Interviewer: The target is a toxin from Cyanophyceae: MSKEHRNVKLTLQAEEEFLEIYLYGKENWGKERAELFIIALYERFRLLCNNPEIGRKRDEFYPGCRSWIFENYVIFYQIKDTELEIIGVIHGSKDINLSR

The starting binder is a nanobody, numbered sequentially along its chain: EVQLVESGGGLVQAGDSLRLSCTASGRTSGIYSMAWFRQAPGKEREFVSVILWRVGSTDYADSVRGRFSISADSAKNTVYLQMNSLKPEDTAVYYCAVSLIPLPTSSVRESKMDHWGQGTQVTVSS

Here is the predicted structure of the unmutated complex.
């Protein structure tokens, strides 16, 4: 079975945010639960690769980007030829269009 | 299309230290984890250690815990295995492997690895 045709790529900022999510989870829930959470988050990136246009258009945040809600986080991404570029993963309370 | 090159093996005496390196090249953006395995003569290949590439979470086989330390330098696409207090039973060919599948450190095993290096020999004399 062939590997994915569009790869996940994180920007430097998204890499830092991904790490911060892991570290928060490790501190608050322990290593195993933090690992399971980032695995689920990364799997959501891979699922978006397969059907990237399901995300909400978010041109007001970044031209051409889309977003997808995962748990308490919003994934911001751009569709590229050979990759899905994750440009941010931020807590939902920081996304003005998701404010309550 | 990921290529892995191990280095740093050699002949040492019991109690010595060695540091192994594994450098990945090619399509490395899909690497989720990097792991070390080893195979002693006449034995099956066994898990040694793993690091989750992006977050630095690690795990170790019980036989090496406290003596071996795995680390990564993502800027160089390289993982290291620092092996301290070496014993004759650590004698083996050490293999670097990568998984492109997101797995927790506790689930890493030989059958889950997608690409392998050629191995580097470590020999520990008494």
């Amino acid at each position: 079975m062939s590997k994915e045709h569009r790869n996940v790529k994180l920007t430097l900022q998204a890499e830092e945010e991904f790490l911060e999510i892991y570290l928060y989870g490790k501190e608050n829930w322990g290593k195993e639960r933090a690992e399971l959470f980032i695995i689920a988050l990364y799997e959501r990136f891979r699922l978006l690769c397969n059907n990237p246009e399901i995300g909400r258009k978010r041109d007001e945040f970044y031209p051409g980007c889309r977003s997808w809600i995962f748990e308490n986080y919003v994934i911001f991404y751009q569709i590229k030829d050979t990759e899905l570029e994750i440009i941010g993963v931020i807590h939902g309370s920081k996304d003005i269009n998701l404010s309550r | 299309e990921v290529q892995l090159v191990e280095s740093g093996g050699g002949l040492v005496q019991a109690g010595d230290s060695l540091r192994l390196s594994c450098t990945a090249s090619g399509r490395t953006s899909g690497i989720y984890s990097m792991a070390w395995f080893r195979q002693a003569p006449g034995k099956e290949r066994e898990f040694v250690s793993v690091i989750l590439w992006r977050v630095g979470s690690t795990d170790y086989a019980d036989s090496v815990r406290g003596r071996f330390s795995i680390s990564a330098d993502s800027a160089k696409n390289t993982v290291y295995l620092q092996m301290n207090s070496l014993k004759p039973e650590d004698t083996a060919v050490y293999y670097c492997a990568v998984s492109l599948i997101p797995l927790p450190t506790s689930s890493v095993r030989e059958s889950k690895m997608d690409h392998w290096g050629q191995g580097t020999q470590v020999t520990v004399s008494s």

Designer: Every structure and change in binding here is a computed prediction, not a measurement.

Interviewer: Do the binder mutations S57G and L100I weaken the interaction?

Designer: Yes, the predicted interaction is far weaker. In the starting design, S57 in CDR2 hydrogen-bonds to target Y22 and E35, while L100 in CDR3 only grazes target R46. Glycine removes the bonding hydroxyl, but the candidate has no reliable modelled placement, so the cause stays open. The starting design remains the parent, the best so far.

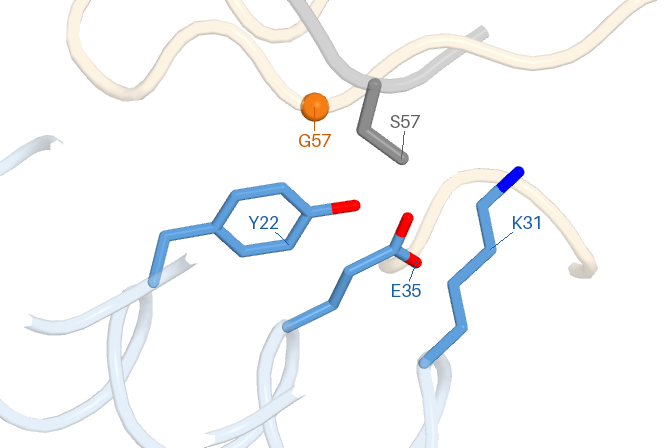
Binder S57G beside target Y22, K31 and E35, with the old side chain gray, the new one orange and target residues blue. Only one of the repeated predictions is pictured each time, with dashes for its possible hydrogen bonds; some don't hold up in repeat predictions, and the text doesn't count them.

Interviewer: True or false: with R54G and L100R, the binder no longer binds as well as the parent.

Designer: True, it is predicted to bind far less well. In the parent's CDR2, R54 makes a salt bridge with target E15 and lies against F18 and Y42. Glycine can do neither, which may explain the loss, though the candidate's placement is too uncertain to tell.

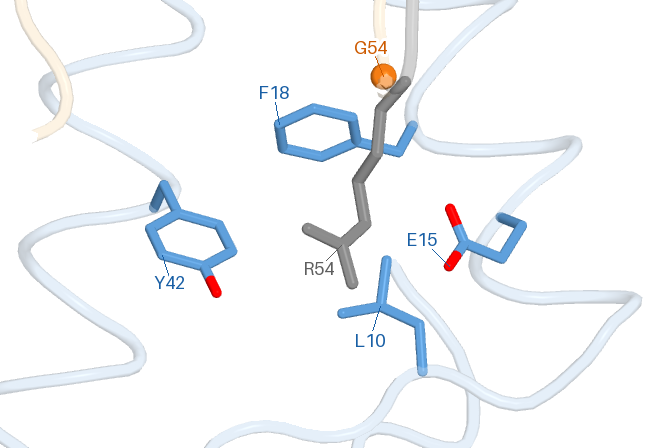
R54G laid onto the parent's pose, with target L10, E15, F18 and Y42.

Interviewer: Gain, loss or no change from L100R with P102A?

Designer: A predicted gain, and this becomes the parent. Binder R100 forms a backbone hydrogen bond with target R46. The smaller A102 keeps proline's contacts with target I39 and E43 but gives up Y42, while binder Y32 in CDR1 settles against target I39 and Y42. The loops may fit better together, though neither mutation can be credited alone.

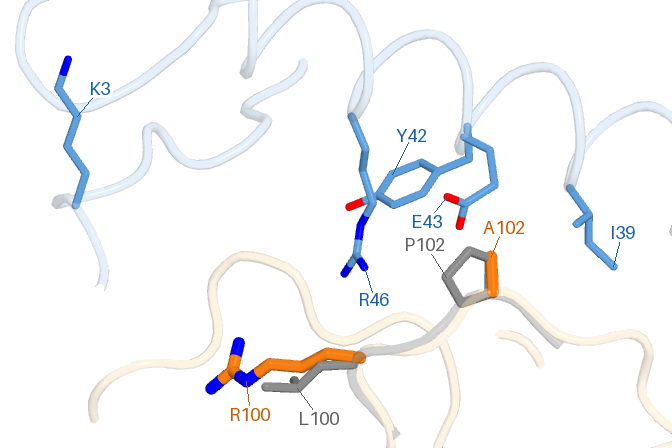
P102A and L100R with target I39, Y42, E43 and R46.

Interviewer: Do R54K and L103V weaken the interaction?

Designer: Yes, they weaken it in the prediction. Binder K54 keeps the salt bridge to target E15 but loses arginine's contact with F18. Binder position 103 just brushes target I39 either way. I infer that a positive charge at 54 is not enough, and that covering the nearby aromatic surface matters.

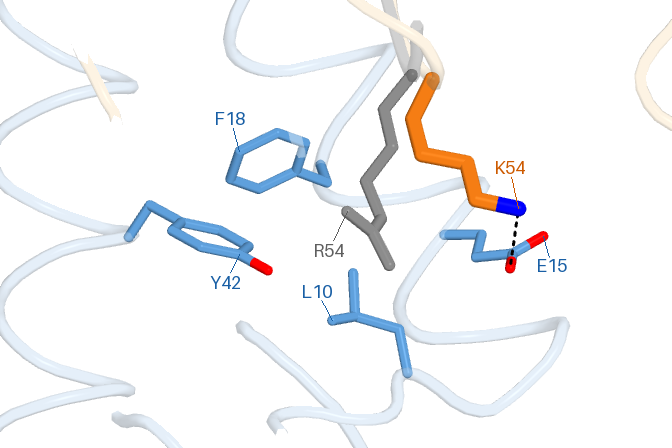
R54K among target L10, E15, F18 and Y42.

Interviewer: True or false: L103P with T105A binds less well than the parent.

Designer: True, and the computed loss is large. Binder T105 rests on target E35 and hydrogen-bonds to it through both backbone and side chain. Alanine lacks the hydroxyl, and proline at 103 could distort CDR3. Both explanations are tentative, because no dependable complex emerges.

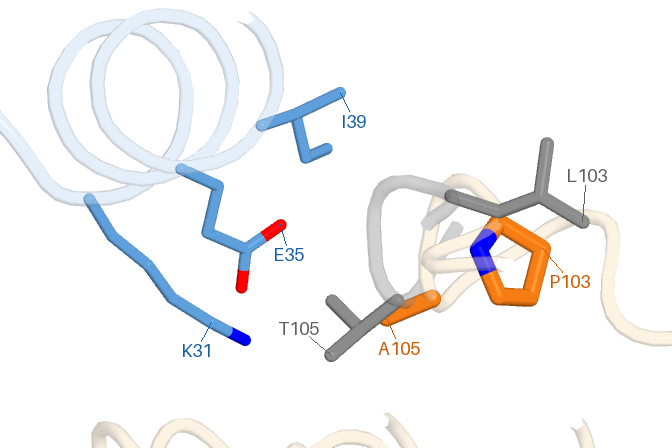
T105A and L103P overlaid on the parent's pose, with target K31, E35 and I39.

Interviewer: Gain, loss or no change from S29G and L103F?

Designer: A predicted loss. Binder position 29 gives up a faint touch on target N7, and F103 skims target I39 just as leucine does. These contacts don't explain the decline.

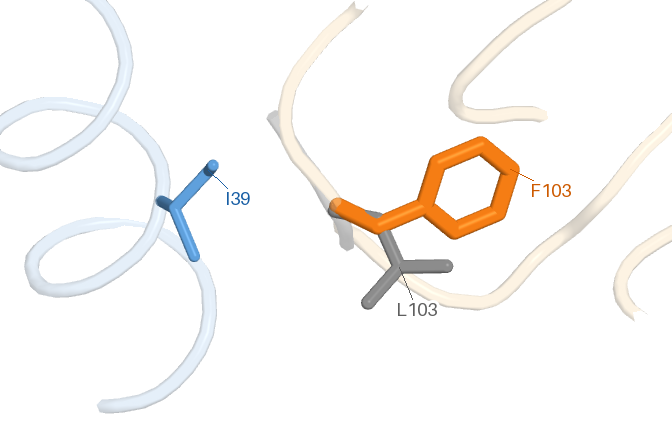
L103F beside target I39.

Interviewer: Does pairing V55I with S57E weaken binding?

Designer: Yes, predicted binding falls sharply, and the binder's position becomes uncertain. Its V55 nestles among target F18, L19, Y22 and I38, where isoleucine might be too large. Glutamate at 57 would also put a negative charge near target E35, which serine hydrogen-bonds. Either change could be responsible.

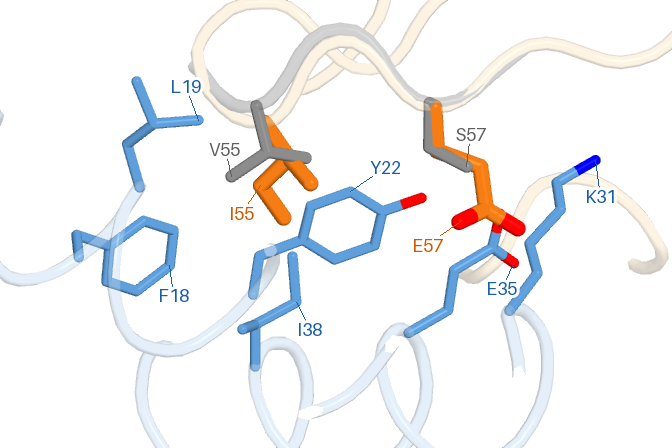
V55I and S57E laid onto the parent's pose, with target F18, L19, Y22, E35 and I38.

Interviewer: True or false: with S57N and L103I, the binder falls behind the parent.

Designer: True, far behind in predicted binding. Binder N57 hydrogen-bonds to target K31 and E35 but leaves Y22, while I103 makes only glancing contacts. The binder shifts, its Y32 leaves target I39, and its T58 loses a backbone hydrogen bond to target K31. Asparagine may be too bulky to sit where serine does.

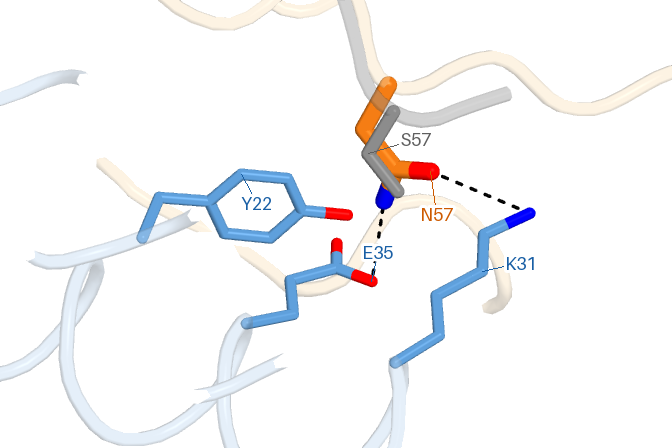
S57N with target Y22, K31 and E35.

Interviewer: Gain, loss or no change from R54V and A102H?

Designer: Essentially no predicted change, so the parent stays. Binder V54 loses the salt bridge but still touches target E15 and F18. H102 lies against target I39 and Y42 and hydrogen-bonds to E43. Meanwhile, binder Y32 and V55 lose contact with target I39 and L19, respectively. Gains and losses may cancel, but the salt bridge looks dispensable in this combination.

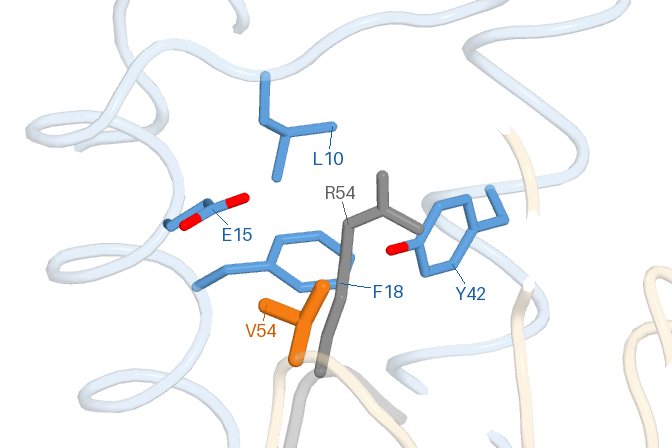
R54V among target L10, E15, F18 and Y42.

Interviewer: Do S29R and T58V weaken the interaction?

Designer: Yes, the modelled interaction is much weaker. Where serine grazes target N7, binder R29 forms a salt bridge with target E83 but also approaches the positive K9, and the binder shifts. V58 retains the backbone bond to target K31. Repulsion may outweigh the new bridge, although a cost from T58V can't be excluded.

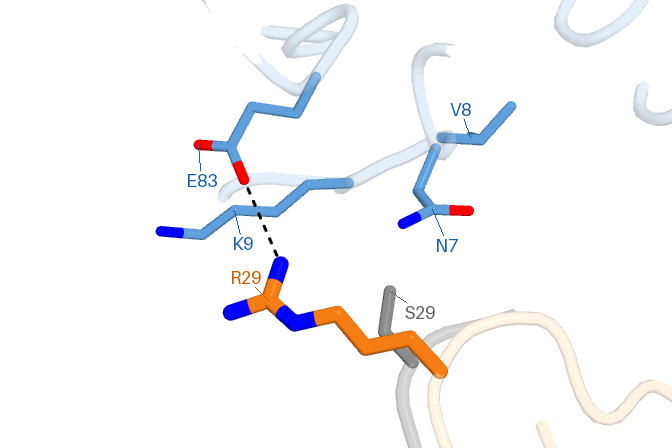
S29R with target N7, V8, K9 and E83.

Interviewer: True or false: G30S with S57Y no longer matches the parent.

Designer: True, expected binding is far poorer, with no trustworthy placement. In the parent, G30 lightly touches target Y42, and S57 fits against target Y22 and E35. Crowding by tyrosine would agree with the glutamate and asparagine candidates at 57, though each carries a second mutation.

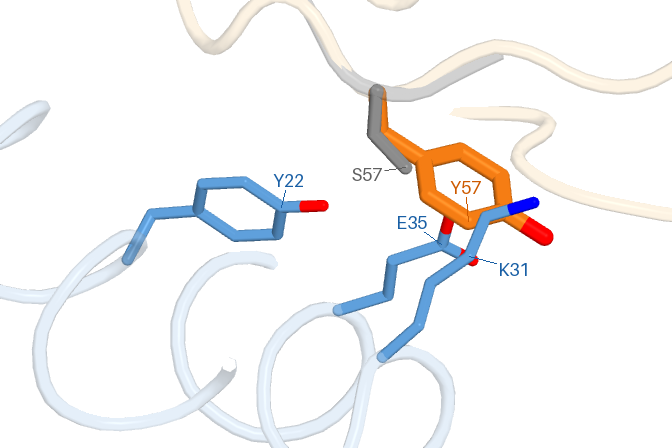
S57Y overlaid on the parent's pose, with target Y22, K31 and E35.

Interviewer: Gain, loss or no change from Y32F and R54Y?

Designer: A computed gain, and both carry forward. Binder Y54 trades the salt bridge for broader packing, adding target L10 and Y42 to E15 and F18. F32, lacking tyrosine's hydroxyl, reaches target I38 as well as I39 and Y42. Binder G30 also gains backbone hydrogen bonds to the target's V8 backbone and to Y42. Together the rings seem to suit this largely hydrophobic surface.

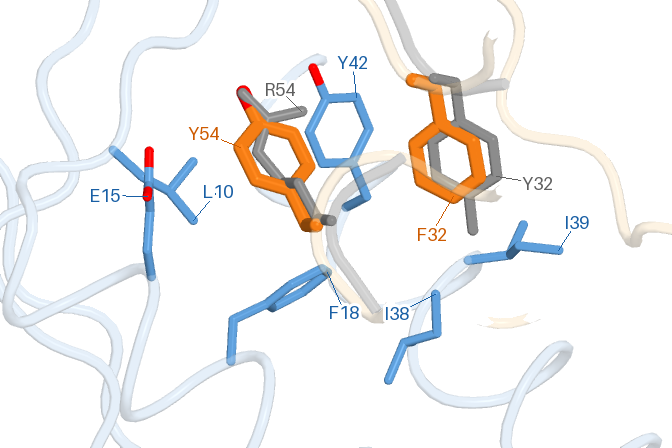
R54Y and Y32F with target L10, E15, F18, I38, I39 and Y42.

Interviewer: Do S33L and R100H weaken the interaction?

Designer: No, it is predicted to tighten, making this the new parent. Binder R100 by now only skims target N7 and R46, and H100 restores the backbone bond to R46. In CDR1, R27 gains hydrogen bonds to the backbone of target H5 and T82, and S29 gains a backbone bond to target N7. Neither serine nor leucine at 33 touches the target consistently, so any contribution there is probably indirect.

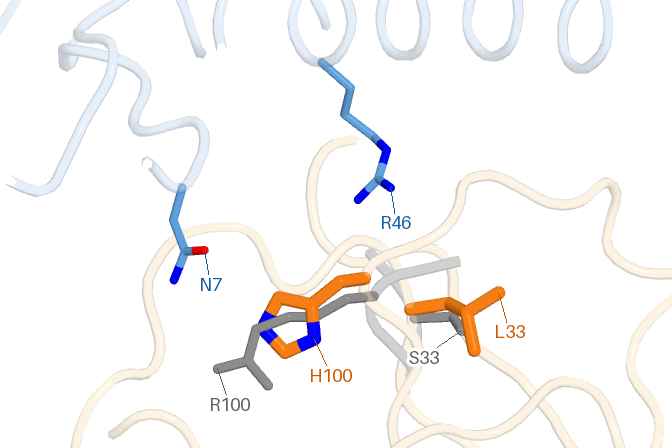
R100H and S33L with target N7 and R46.

Interviewer: True or false: with F32Y and A102E, the binder binds less well than the parent.

Designer: True, predicted binding drops. Binder Y32 keeps target Y42 but loses I38 and I39. E102 gains a salt bridge with target R46, yet sits near the similarly charged E43. The bonds from binder H100 to target R46 and from binder R27 to target T82 also disappear. The acid may cost more than its bridge returns.

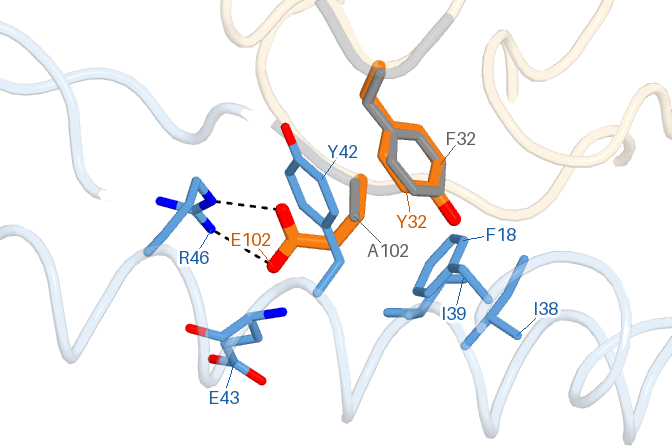
A102E and F32Y with target I38, I39, Y42, E43 and R46.

Interviewer: Gain, loss or no change when F32Y comes with D59E?

Designer: No real change is predicted, and the parent stays. Binder Y32 again loses target I38 and I39, while position 59 brushes target K31 with either acid. Tyrosine at 32 thus seems tolerable, which points to A102E as the likelier cause of the previous loss.

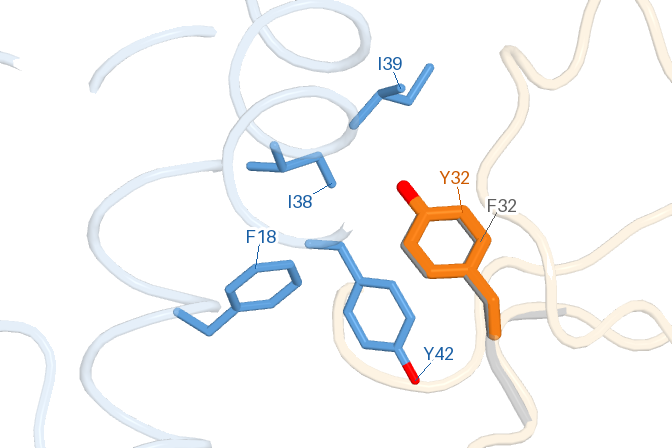
F32Y with target F18, I38, I39 and Y42.

Interviewer: Do G30F and L52T weaken the interaction?

Designer: Yes, the predicted weakening is large. Binder F30 leans on target N7 but loses glycine's backbone bonds to V8 and Y42. Binder R27 also loses its bonds to target H5 and T82, and S29 its backbone bond to target N7. A bulky ring probably keeps CDR1 from lying close. However, T52 loses leucine's contact with target E35, so both mutations may contribute.

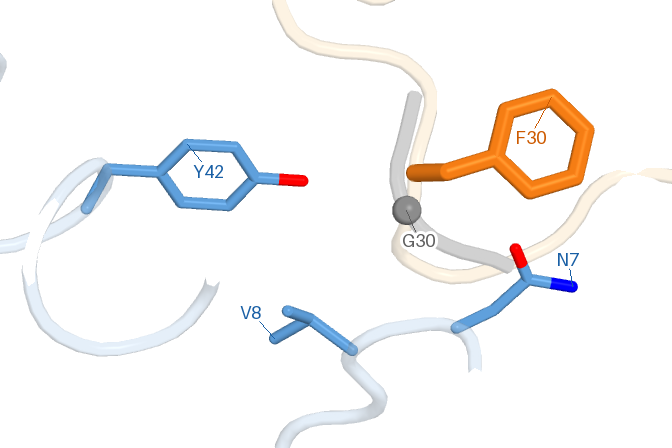
G30F with target N7, V8 and Y42.

Interviewer: True or false: with S57G and L103Y, the binder no longer binds as well as the parent.

Designer: False; it is expected to bind about as well, and the parent stays. Binder G57 loses the hydrogen bonds to target Y22 and E35, and Y103 still only grazes target I39. New contacts may compensate: binder S29 rests on target E83, and binder T105 hydrogen-bonds to target K31. S57G also appears in the far poorer first candidate, so its effect may depend on the rest of the binder, or L100I may explain that loss.

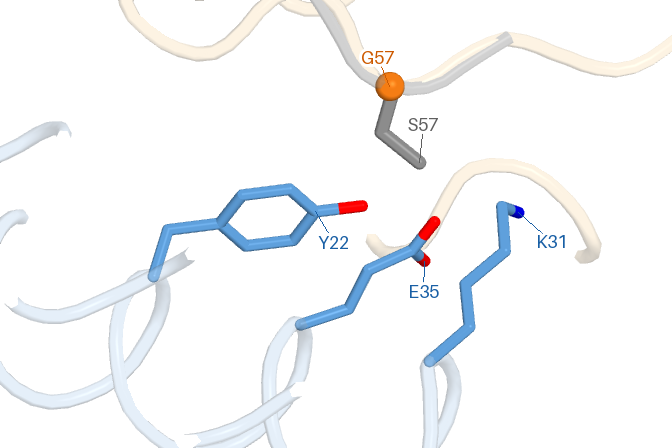
S57G with target Y22, K31 and E35.

Interviewer: Which design is best overall?

Designer: The one carrying Y32F, S33L, R54Y, L100H and P102A. It is predicted to bind far better than the start, with a confidently modelled interface. Its sequence is: EVQLVESGGGLVQAGDSLRLSCTASGRTSGIFLMAWFRQAPGKEREFVSVILWYVGSTDYADSVRGRFSISADSAKNTVYLQMNSLKPEDTAVYYCAVSHIALPTSSVRESKMDHWGQGTQVTVSS

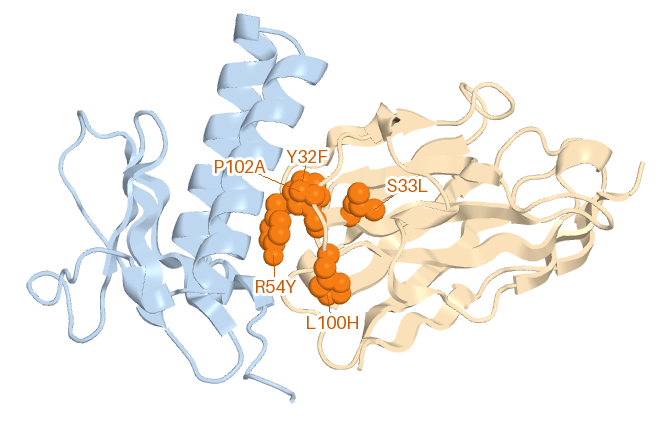
The final complex, with the target pale blue, the binder pale orange and side chains that differ from the start as orange spheres.

Interviewer: What does this target want from a binder?

Designer: The predictions favor hydrophobic cover over its helical face, with hydrogen bonds around the edges. Binder Y54, V55 and an aromatic ring at 32 together cover target L10, F18, L19, Y22, I38, I39 and Y42. At 54, packing that includes target F18 appears more useful than charge. A small alanine suits 102, against target I39, Y42 and E43.

At one edge, they favor glycine at binder 30, which seems to let CDR1 bond to the target's strand, helped by R27 and S29. At the other, binder L52 and the hydroxyls of S57 and T105 meet target E35. Binder T58 and H100 add backbone bonds to target K31 and R46.

Because the mutations come in pairs, the cautions are inferences. In the binder, the predictions argue against bulk at 30, anything larger than serine at 57, glycine at 54 and removing the hydroxyl at 105. They also disfavor a salt bridge that brings a like charge close, as with binder R29 near target K9 or binder E102 near target E43.